# Side-chain replacements in an antibody Fv against a Nitrospira MpsC domain protein

The target is the Na+-translocating membrane potential-generating system MpsC domain-containing protein from Nitrospira, or possibly one domain of it.

Target sequence: MARVLSNKAEIEYAVMLAVLDFQTEFMKSGYSHVQAHAYDELIYVTSARSTSIPAEKELARSTDGHELLRRFHRALFDSCQHVLRGRIEQAIGVKVQNIVTDLDPEAGLSTVVIKLLEPITQSSTH

Starting Fv, numbered sequentially along each chain: VH: QVQLQESGPGLVKPSQTLSLTCSFSGFSFSIGYFAIGWIRQPSGKGLEWLAYIKSSDSSNYNPSLKSRLTISKDTSKNQVSLKITSVTAADTAVYFCAREIYKLFDYWGQGTLVTVSS VL: DIQMTQSTSSLSASVGDRVTITCRASQRIGGSLAWYQQKPGKAVKLLIYYTNLLQSGVPSRFSGSGSGTDYTLTISSLQQEDFATYFCQQLYSSTPTFGQGTKLEIK

The predicted pose of the binder on its target:
Amino acid sequence: MARVLSNKAEIEYAVMLAVLDFQTEFMKSGYSHVQAHAYDELIYVTSARSTSIPAEKELARSTDGHELLRRFHRALFDSCQHVLRGRIEQAIGVKVQNIVTDLDPEAGLSTVVIKLLEPITQSSTH
Amino acid sequence: QVQLQESGPGLVKPSQTLSLTCSFSGFSFSIGYFAIGWIRQPSGKGLEWLAYIKSSDSSNYNPSLKSRLTISKDTSKNQVSLKITSVTAADTAVYFCAREIYKLFDYWGQGTLVTVSS
Amino acid sequence: DIQMTQSTSSLSASVGDRVTITCRASQRIGGSLAWYQQKPGKAVKLLIYYTNLLQSGVPSRFSGSGSGTDYTLTISSLQQEDFATYFCQQLYSSTPTFGQGTKLEIK
């Protein structure tokens, strides 16, 4: 019997929820808008933070402050990203090659890009 | 179109075992990010989570009821079953199965009424 | 277990009204809260997850807010089909728990 893969929308939904659960638990952030888009071996999750700290926004206005906030965000994410990786691999049945994140601290936009070892649209065979 | 449907005995006598079956379709249970859970609602009351099971056989039970609950699956039939032993009138409820993903219950069946009565 | 508290009272309202339903958690749940709609004899419907994110197919008149322990569901302009019972659920812990429900009735 051929293995049936979930459609693209179902995978996007599952990954979006995994990232939301991870970010809520480990990053303690609230969000006003979250989207996920999958293209072959890449999944993009874009989040708009709903709880921006005014002092953080002021810090983000300078070049040095902007870079400090981005590096801090990345360091926090990297310290616990193995949890997210495991959840995604178990959820979609495909190994994750890499996960990168970025924050635009002035706009409050977070991006998580997940690169898979194989495309999500590829049919499974037995 | 995700669908879930419960089936059960309707009427069960006290001290017997209640057996419920959830038949489901429209999603890939075997991949492993979905679970099937059971939730019940006594008449005029709130919802009480009972158990879930994943395709990996990973399962979890409501701690207050776990000594009486057994959840199992038959992946080839797209079915999940729940057994509740030693039932009493307090087990009279509408029983729902639902799809769970990351602790969220996004699709539910219509429910099946089970009455425990002498 | 995390206890979720809704008033068990009915709310009476008319079509077109703005309605707010509240839910309180016994500890902080970090926004990990969902809202469900239940009508008699029908499958329960997920409305909102993670405090304020709308499930696909849910009308935009539904919205959610809150933080910490206190959360709300708002219906901005009540429609005939919105008369139902509404439950909150925390998805913070591995043991899901639900509020007692709030029944929304025609005034």
């Amino acid at each position: 019997m051929a293995r049936v893969l979930s459609n693209k929308a179902e995978i996007e939904y599952a990954v979006m929820l995994a990232v939301l659960d991870f970010q809520t638990e480990f990053m303690k952030s609230g969000y006003s808008h979250v989207q996920a888009h999958a293209y072959d071996e890449l999944i993009y999750v874009t989040s708009a933070r709903s709880t921006s700290i005014p002092a953080e926004k002021e810090l983000a206005r300078s070049t040095d402050g902007h870079e400090l906030l981005r590096r801090f965000h990345r360091a926090l994410f990297d310290s616990c990203q193995h949890v997210l990786r495991g959840r995604i691999e178990q959820a979609i049945g495909v190994k994750v090659q890499n996960i990168v994140t970025d924050l635009d601290p002035e706009a409050g936009l977070s991006t998580v890009v997940i690169k898979l070892l194989e495309p999500i649209t590829q049919s499974s065979t037995h | 179109q995700v669908q879930l449907q419960e089936s059960g005995p309707g009427l069960v006598k006290p001290s017997q075992t209640l057996s419920l079956t959830c038949s489901f379709s429209g999603f890939s249970f075997s991949i492993g990010y979905f679970a099937i859970g059971w939730i019940r609602q006594p008449s005029g009351k709130g919802l009480e989570w009972l158990a879930y099971i994943k395709s990996s056989d990973s399962s979890n039970y409501n701690p207050s009821l776990k000594s009486r609950l057994t959840i199992s699956k038959d992946t080839s039939k797209n079915q999940v079953s729940l057994k509740i032993t030693s039932v009493t009138a307090a087990d009279t409820a509408v029983y729902f199965c639902a799809r769970e993903i990351y602790k969220l219950f996004d699709y539910w069946g219509q429910g099946t009424l089970v009455t425990v009565s002498s | 277990d995390i206890q979720m508290t809704q008033s068990t009272s009915s709310l009476s309202a008319s079509v077109g009204d703005r309605v707010t339903i509240t839910c309180r958690a016994s500890q902080r749940i970090g926004g990990s809260l969902a809202w469900y709609q239940q009508k008699p004899g029908k499958a329960v419907k997920l409305l909102i997850y993670y405090t304020n994110l709308l499930q696909s197919g849910v009308p935009s008149r539904f919205s959610g807010s809150g933080s910490g322990t206190d959360y709300t569901l708002t219906i901005s302009s009540l429609q005939q089909e919105d008369f139902a019972t509404y439950f909150c659920q925390q998805l913070y812990s591995s043991t899901p728990t639900f509020g007692q429900g709030t029944k929304l009735e025609i005034k």

All structures and binding changes here are computed predictions, not measurements.

## The heavy-chain loops and the light-chain framework

Relative to the starting Fv, H:L104→Y with L:Y49→A greatly weakens the predicted association with the target. (H: and L: mark the heavy and light chains; target residues have no prefix.) Originally H:L104 rests on L17, and L:Y49 covers M16, L17 and L20. The variant cannot be placed reliably. It may crowd one side of this hydrophobic patch while uncovering the other. The starting Fv remains the working design, the one that receives the next replacements.

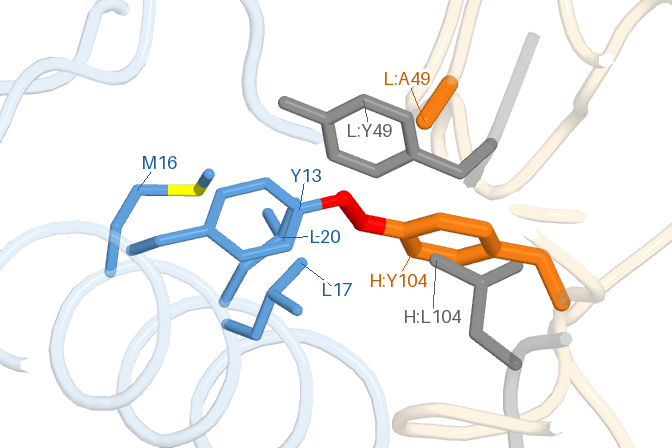
H:L104→Y and L:Y49→A beside Y13, M16, L17 and L20, with old side chains in gray, new ones in orange and target residues in blue. In every panel, a dashed line is a polar contact in that particular model; some don't hold up in repeat predictions, and the text doesn't count them.

Between the working design and one carrying H:I31→P and H:Y33→A, the better predicted binder is the variant. In CDR-H1, H:Y33 lies against A14, A91 and I92, whereas alanine keeps the A91 contact and adds a backbone-to-backbone hydrogen bond with it. Position H:31 merely trades a glancing contact with A91 for one with G93. Removing the bulky ring may let the backbones approach, though this design alone cannot separate the replacements. Both are carried forward.

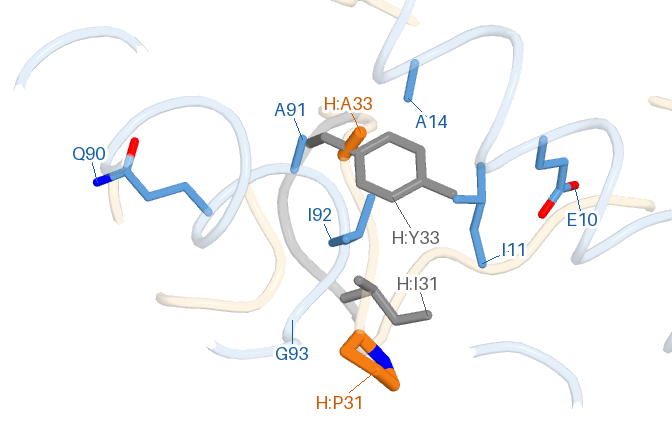
H:Y33→A and H:I31→P near E10, A14, A91, I92 and G93.

When H:L104→N and H:D106→H are modeled together, the complex is strongly destabilized. In the working design, H:L104 meets L17, while H:D106 lies against Y13 and hydrogen-bonds to it. No dependable arrangement emerges for the variant. A polar amide is plausibly a poor partner for leucine, and histidine may not reproduce aspartate's bonding geometry. Neither is kept.

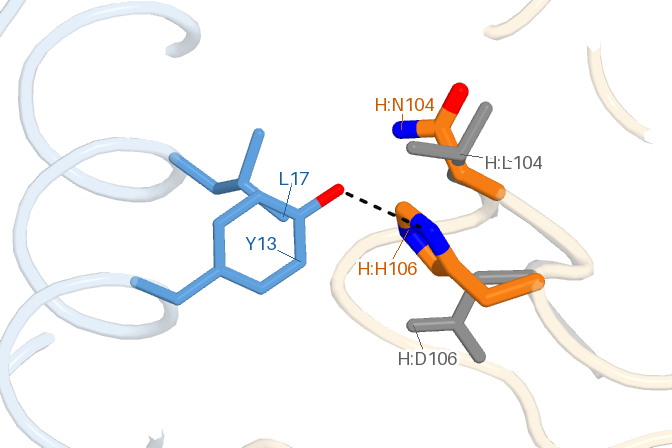
H:D106→H and H:L104→N with Y13 and L17.

## The helical face from E10 to T24

Relative to the working design, L:Y50→W weakens the predicted association. This CDR-L2 tyrosine lies across L20 and T24 and hydrogen-bonds to D21. Tryptophan is larger and lacks the hydroxyl, so it may be unable to do both jobs, although its placement is uncertain. Tyrosine stays.

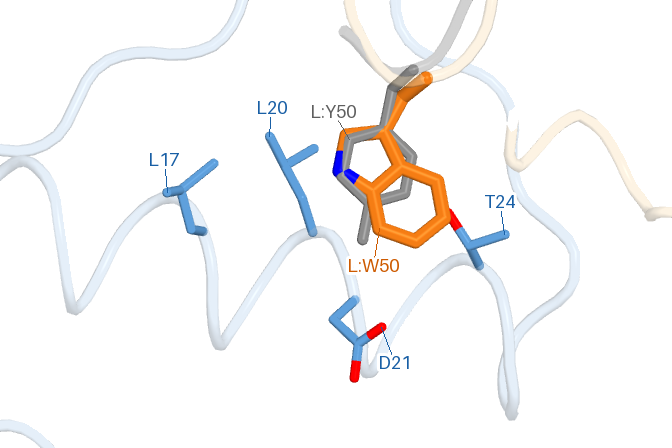
L:Y50→W with L17, L20, D21 and T24.

Of the working design and its H:Y102→A variant, the working design is expected to bind better. The CDR-H3 tyrosine covers L17 and A18. The variant has no trustworthy binding geometry, but a methyl group probably covers too little of this nonpolar surface. The replacement is dropped.

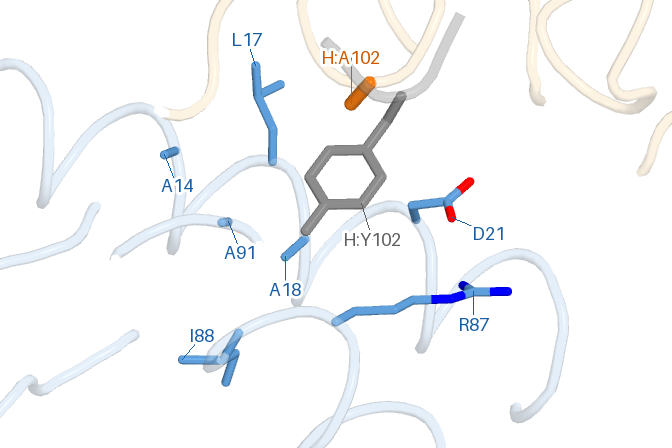
H:Y102→A amid A14, L17, A18, D21, R87 and A91.

Modeling H:D106→L destabilizes the complex severely. Aspartate both touches and hydrogen-bonds to Y13; with leucine, the Fv finds no clear position on the target. Leucine is similar in size but its side chain cannot hydrogen-bond, which suggests that polarity matters here more than filling space. Aspartate is retained.

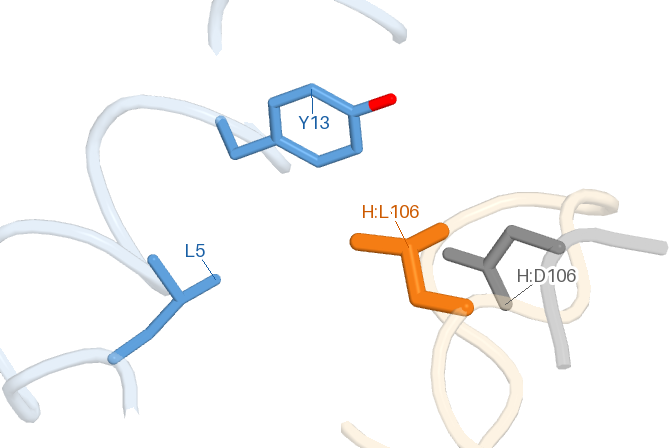
H:D106→L with target residues L5 and Y13.

Compared with the working design, L:Y49→H leaves the predicted association about the same. Tyrosine sits firmly against M16, L17 and L20, while histidine only grazes them. The looser contact carries no evident cost, so a smaller ring may be enough at this framework position. With no clear gain, the working design keeps tyrosine.

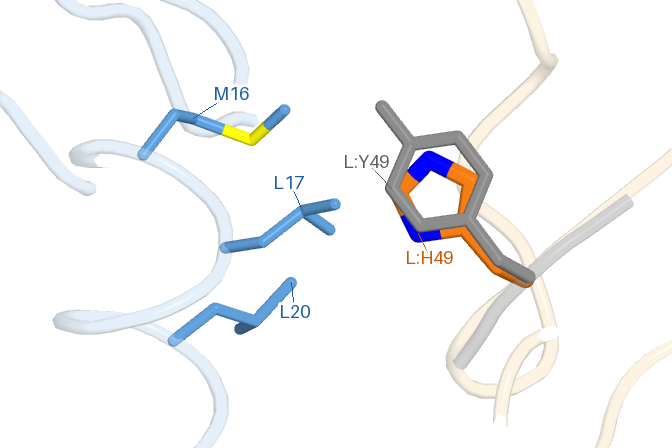
L:Y49→H with M16, L17 and L20.

Between the working design and one with H:I101→M and L:Y49→T, the working design is by far the better predicted binder. H:I101 normally contacts A14 and L17, adjoining the patch under L:Y49, and the variant's contacts cannot be assigned. Flexible methionine may fit less snugly than branched isoleucine, and threonine may fall short of the patch. Either could account for the loss, and both are discarded.

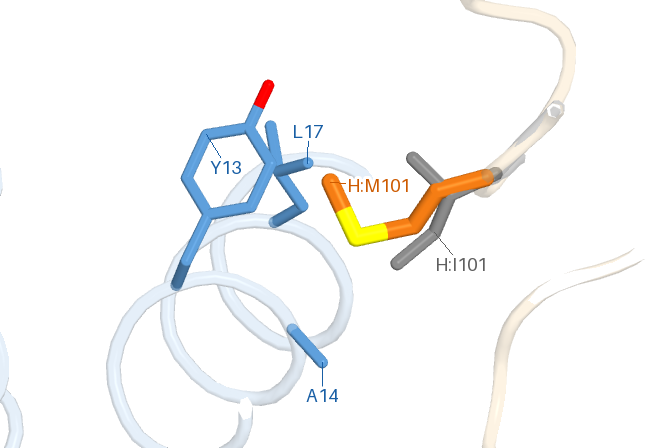
H:I101→M, laid onto the earlier design's pose, with Y13, A14 and L17.

When L:Y49→G is modeled, the complex is destabilized. Glycine makes no lasting contact where tyrosine covers M16, L17 and L20. Elsewhere, L:Y50 loses T24 and gains L17, and H:P31 picks up V4. Together with the histidine design, this suggests that L:49 tolerates some shrinkage but benefits from a side chain that reaches the patch. Tyrosine again stays.

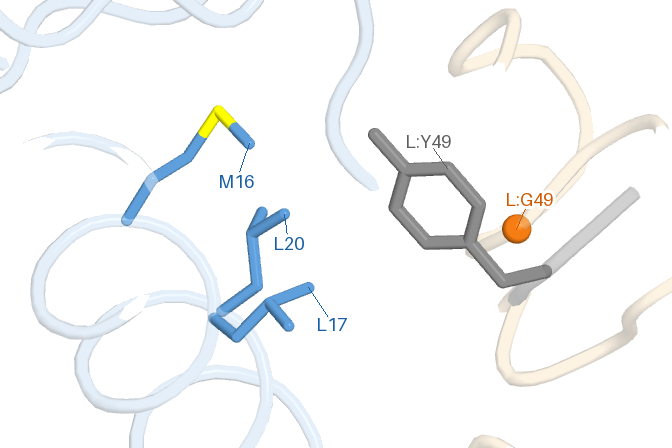
L:Y49→G with M16, L17 and L20.

Relative to the working design, H:F34→V with H:Y102→L sharply weakens the computed association. The original rings lie on the same helix, H:F34 against E10 and Y13, and H:Y102 against L17 and A18. The variant yields no convincing bound structure. Both new residues are hydrophobic, so the reach or flat shape of one or both rings may be what is missing. Neither replacement is adopted.

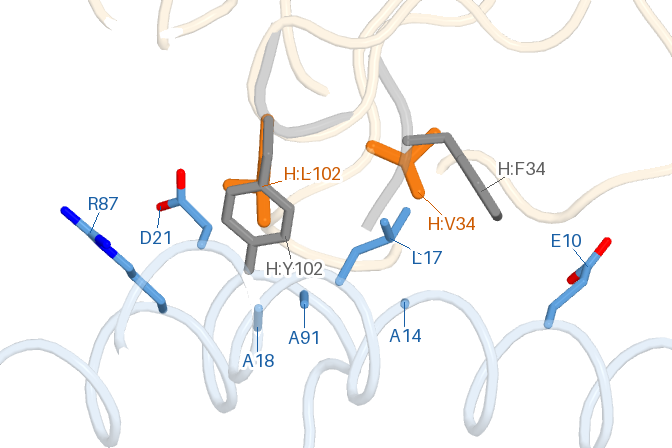
H:Y102→L and H:F34→V, laid onto the earlier design's pose, near E10, A14, L17 and A18.

Of the working design and a variant with H:L104→Y and L:Y50→I, the former is predicted to bind much better. H:L104 contacts L17, and L:Y50 engages L20, D21 and T24; where their substitutes would sit is unresolved. Isoleucine's side chain cannot hydrogen-bond to D21, and tyrosine may be too large for the leucine site. Since H:L104 never changes alone, its share is unknown. The working design is unchanged.

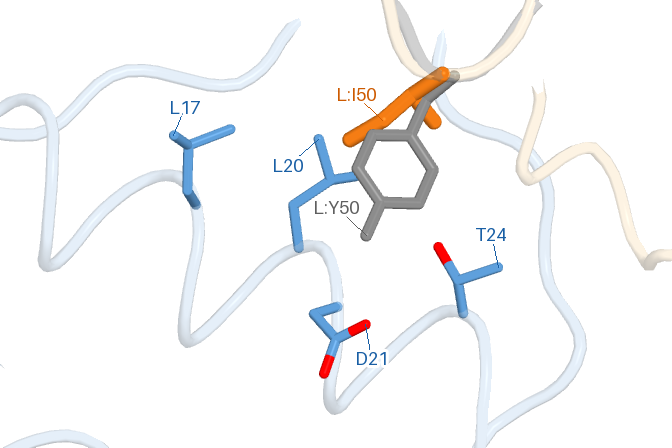
L:Y50→I, laid onto the earlier design's pose, with L17, L20, D21 and T24.

## The flanks: CDR-L1, CDR-L2 and CDR-H1

When L:S32→Y and L:N52→M are modeled together, the complex is stabilized. L:S32 only brushes T24, but tyrosine rests against it and hydrogen-bonds to D21 and to the backbone of D21 and E25. L:N52 skims the target's Y31 and S32, whereas methionine settles against both and reaches S50. Neighboring L:L53 also gains contact with the target's H33 and V34. The longer side chains appear to bridge gaps that the short polar ones leave open, though their separate contributions are unknown. Both enter the working design.

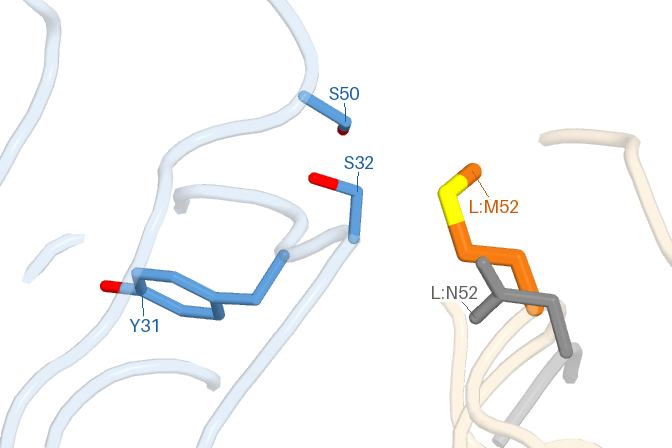
L:N52→M with target residues Y31, S32 and S50.

Relative to this new working design, H:P31→S does not appreciably alter the predicted association. Neither proline nor serine holds a persistent contact with the target. Elsewhere, H:Y102 gains contact with D21 and H:A33 loses its packing against A91, changes that may offset each other. Proline is kept.

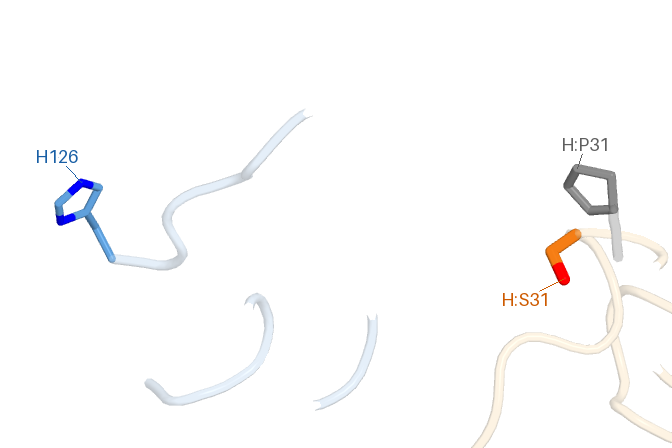
H:P31→S with target residue H126.

Between the working design and one with L:G30→L and L:Y32→W, the working design is the far better predicted binder. Beforehand, L:G30 lightly touches T24, and L:Y32 engages D21, T24 and E25. The variant docks differently: L:L30 lies against E67, R70 and R71 with a backbone hydrogen bond to R74, and L:W32 meets V100, T101 and D102. Added bulk or the lost hydroxyl may spoil the original fit, and new contacts on another surface need not signal improvement. Both replacements are rejected.

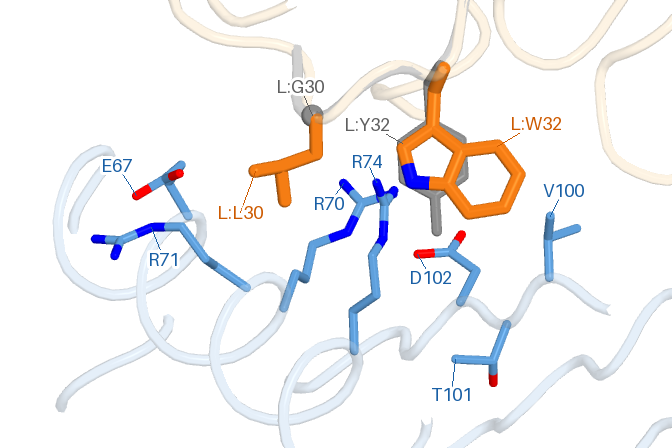
L:Y32→W and L:G30→L, with the old binder laid onto the new pose, beside E67, R70, R71, R74, V100, T101 and D102.

Modeling H:S28→Q with L:Q55→W greatly destabilizes the complex. H:S28 hydrogen-bonds to E10 through both side chain and backbone, while L:Q55 just reaches Y13. The variant cannot be positioned with confidence. Glutamine may be too long to preserve the E10 bonds, or tryptophan may crowd Y13, the partner of H:D106. Neither is carried forward.

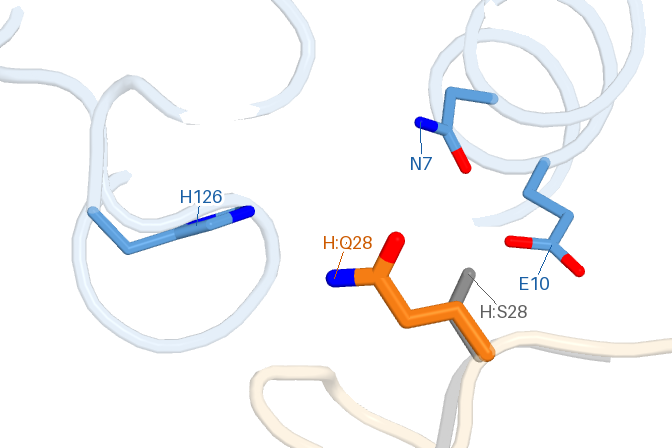
H:S28→Q, laid onto the earlier design's pose, with target residues N7, E10 and H126.

Relative to the working design, H:P31→I strengthens the predicted association. Where proline has no lasting contact, isoleucine leans on E10, and adjacent H:G32 gains a backbone-to-backbone hydrogen bond with A91. Serine also removes proline's backbone constraint without a benefit, so the larger nonpolar side chain probably matters. This replacement restores the starting residue and is kept. It also hints that H:Y33→A drives the earlier CDR-H1 gain, although the light chain differs between the two comparisons.

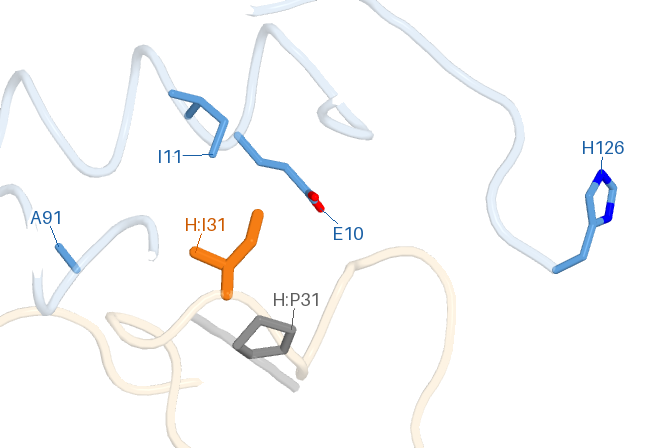
H:P31→I with target residues E10, I11, A91 and H126.

## The whole interface

The best design in the series differs from the start by H:Y33→A, L:S32→Y and L:N52→M. It is predicted to bind far better than the starting Fv, and its interface is modeled with confidence.

Final sequence: VH: QVQLQESGPGLVKPSQTLSLTCSFSGFSFSIGAFAIGWIRQPSGKGLEWLAYIKSSDSSNYNPSLKSRLTISKDTSKNQVSLKITSVTAADTAVYFCAREIYKLFDYWGQGTLVTVSS VL: DIQMTQSTSSLSASVGDRVTITCRASQRIGGYLAWYQQKPGKAVKLLIYYTMLLQSGVPSRFSGSGSGTDYTLTISSLQQEDFATYFCQQLYSSTPTFGQGTKLEIK

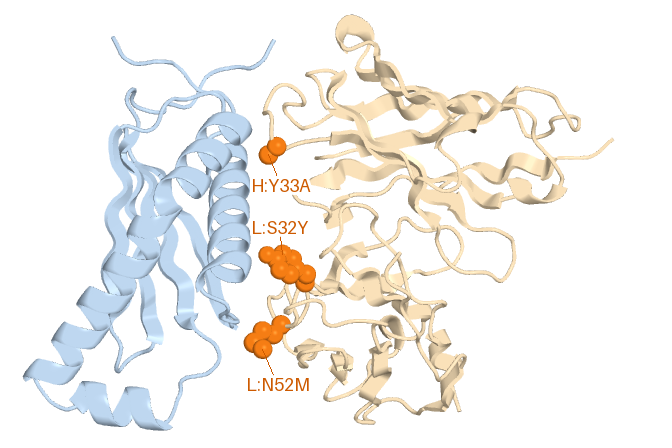
The final complex, with the target in pale blue, the binder in pale orange and side chains that differ from the start as orange spheres.

The predictions favor a binder that surrounds the target's L17 with hydrophobic side chains. Aliphatic H:I101 and H:L104 and aromatic H:Y102 approach from CDR-H3, while a ring at L:49, either tyrosine or histidine, also reaches M16 and L20. Around this center they favor hydrogen-bonding partners: aspartate at H:106 for Y13, tyrosines at L:32 and L:50 for D21, and probably a small polar residue at H:28 for N7 and E10.

On one flank, the favored CDR-H1 sets H:I31 and H:F34 against E10, with small H:G32 and H:A33 bonding to the backbone of A91. On the other, nonpolar L:M52 and L:L53 cover the target's stretch from Y31 to V34.

The clearest things to avoid are a nonpolar residue such as leucine at H:106, tryptophan at L:50, and stripping away the ring at H:102 or L:49. The predictions also disfavor reshaping H:101 or H:104, shrinking H:34, and adding bulk at H:28, L:30 or L:55, or beyond tyrosine at L:32, but those cautions rest only on paired replacements.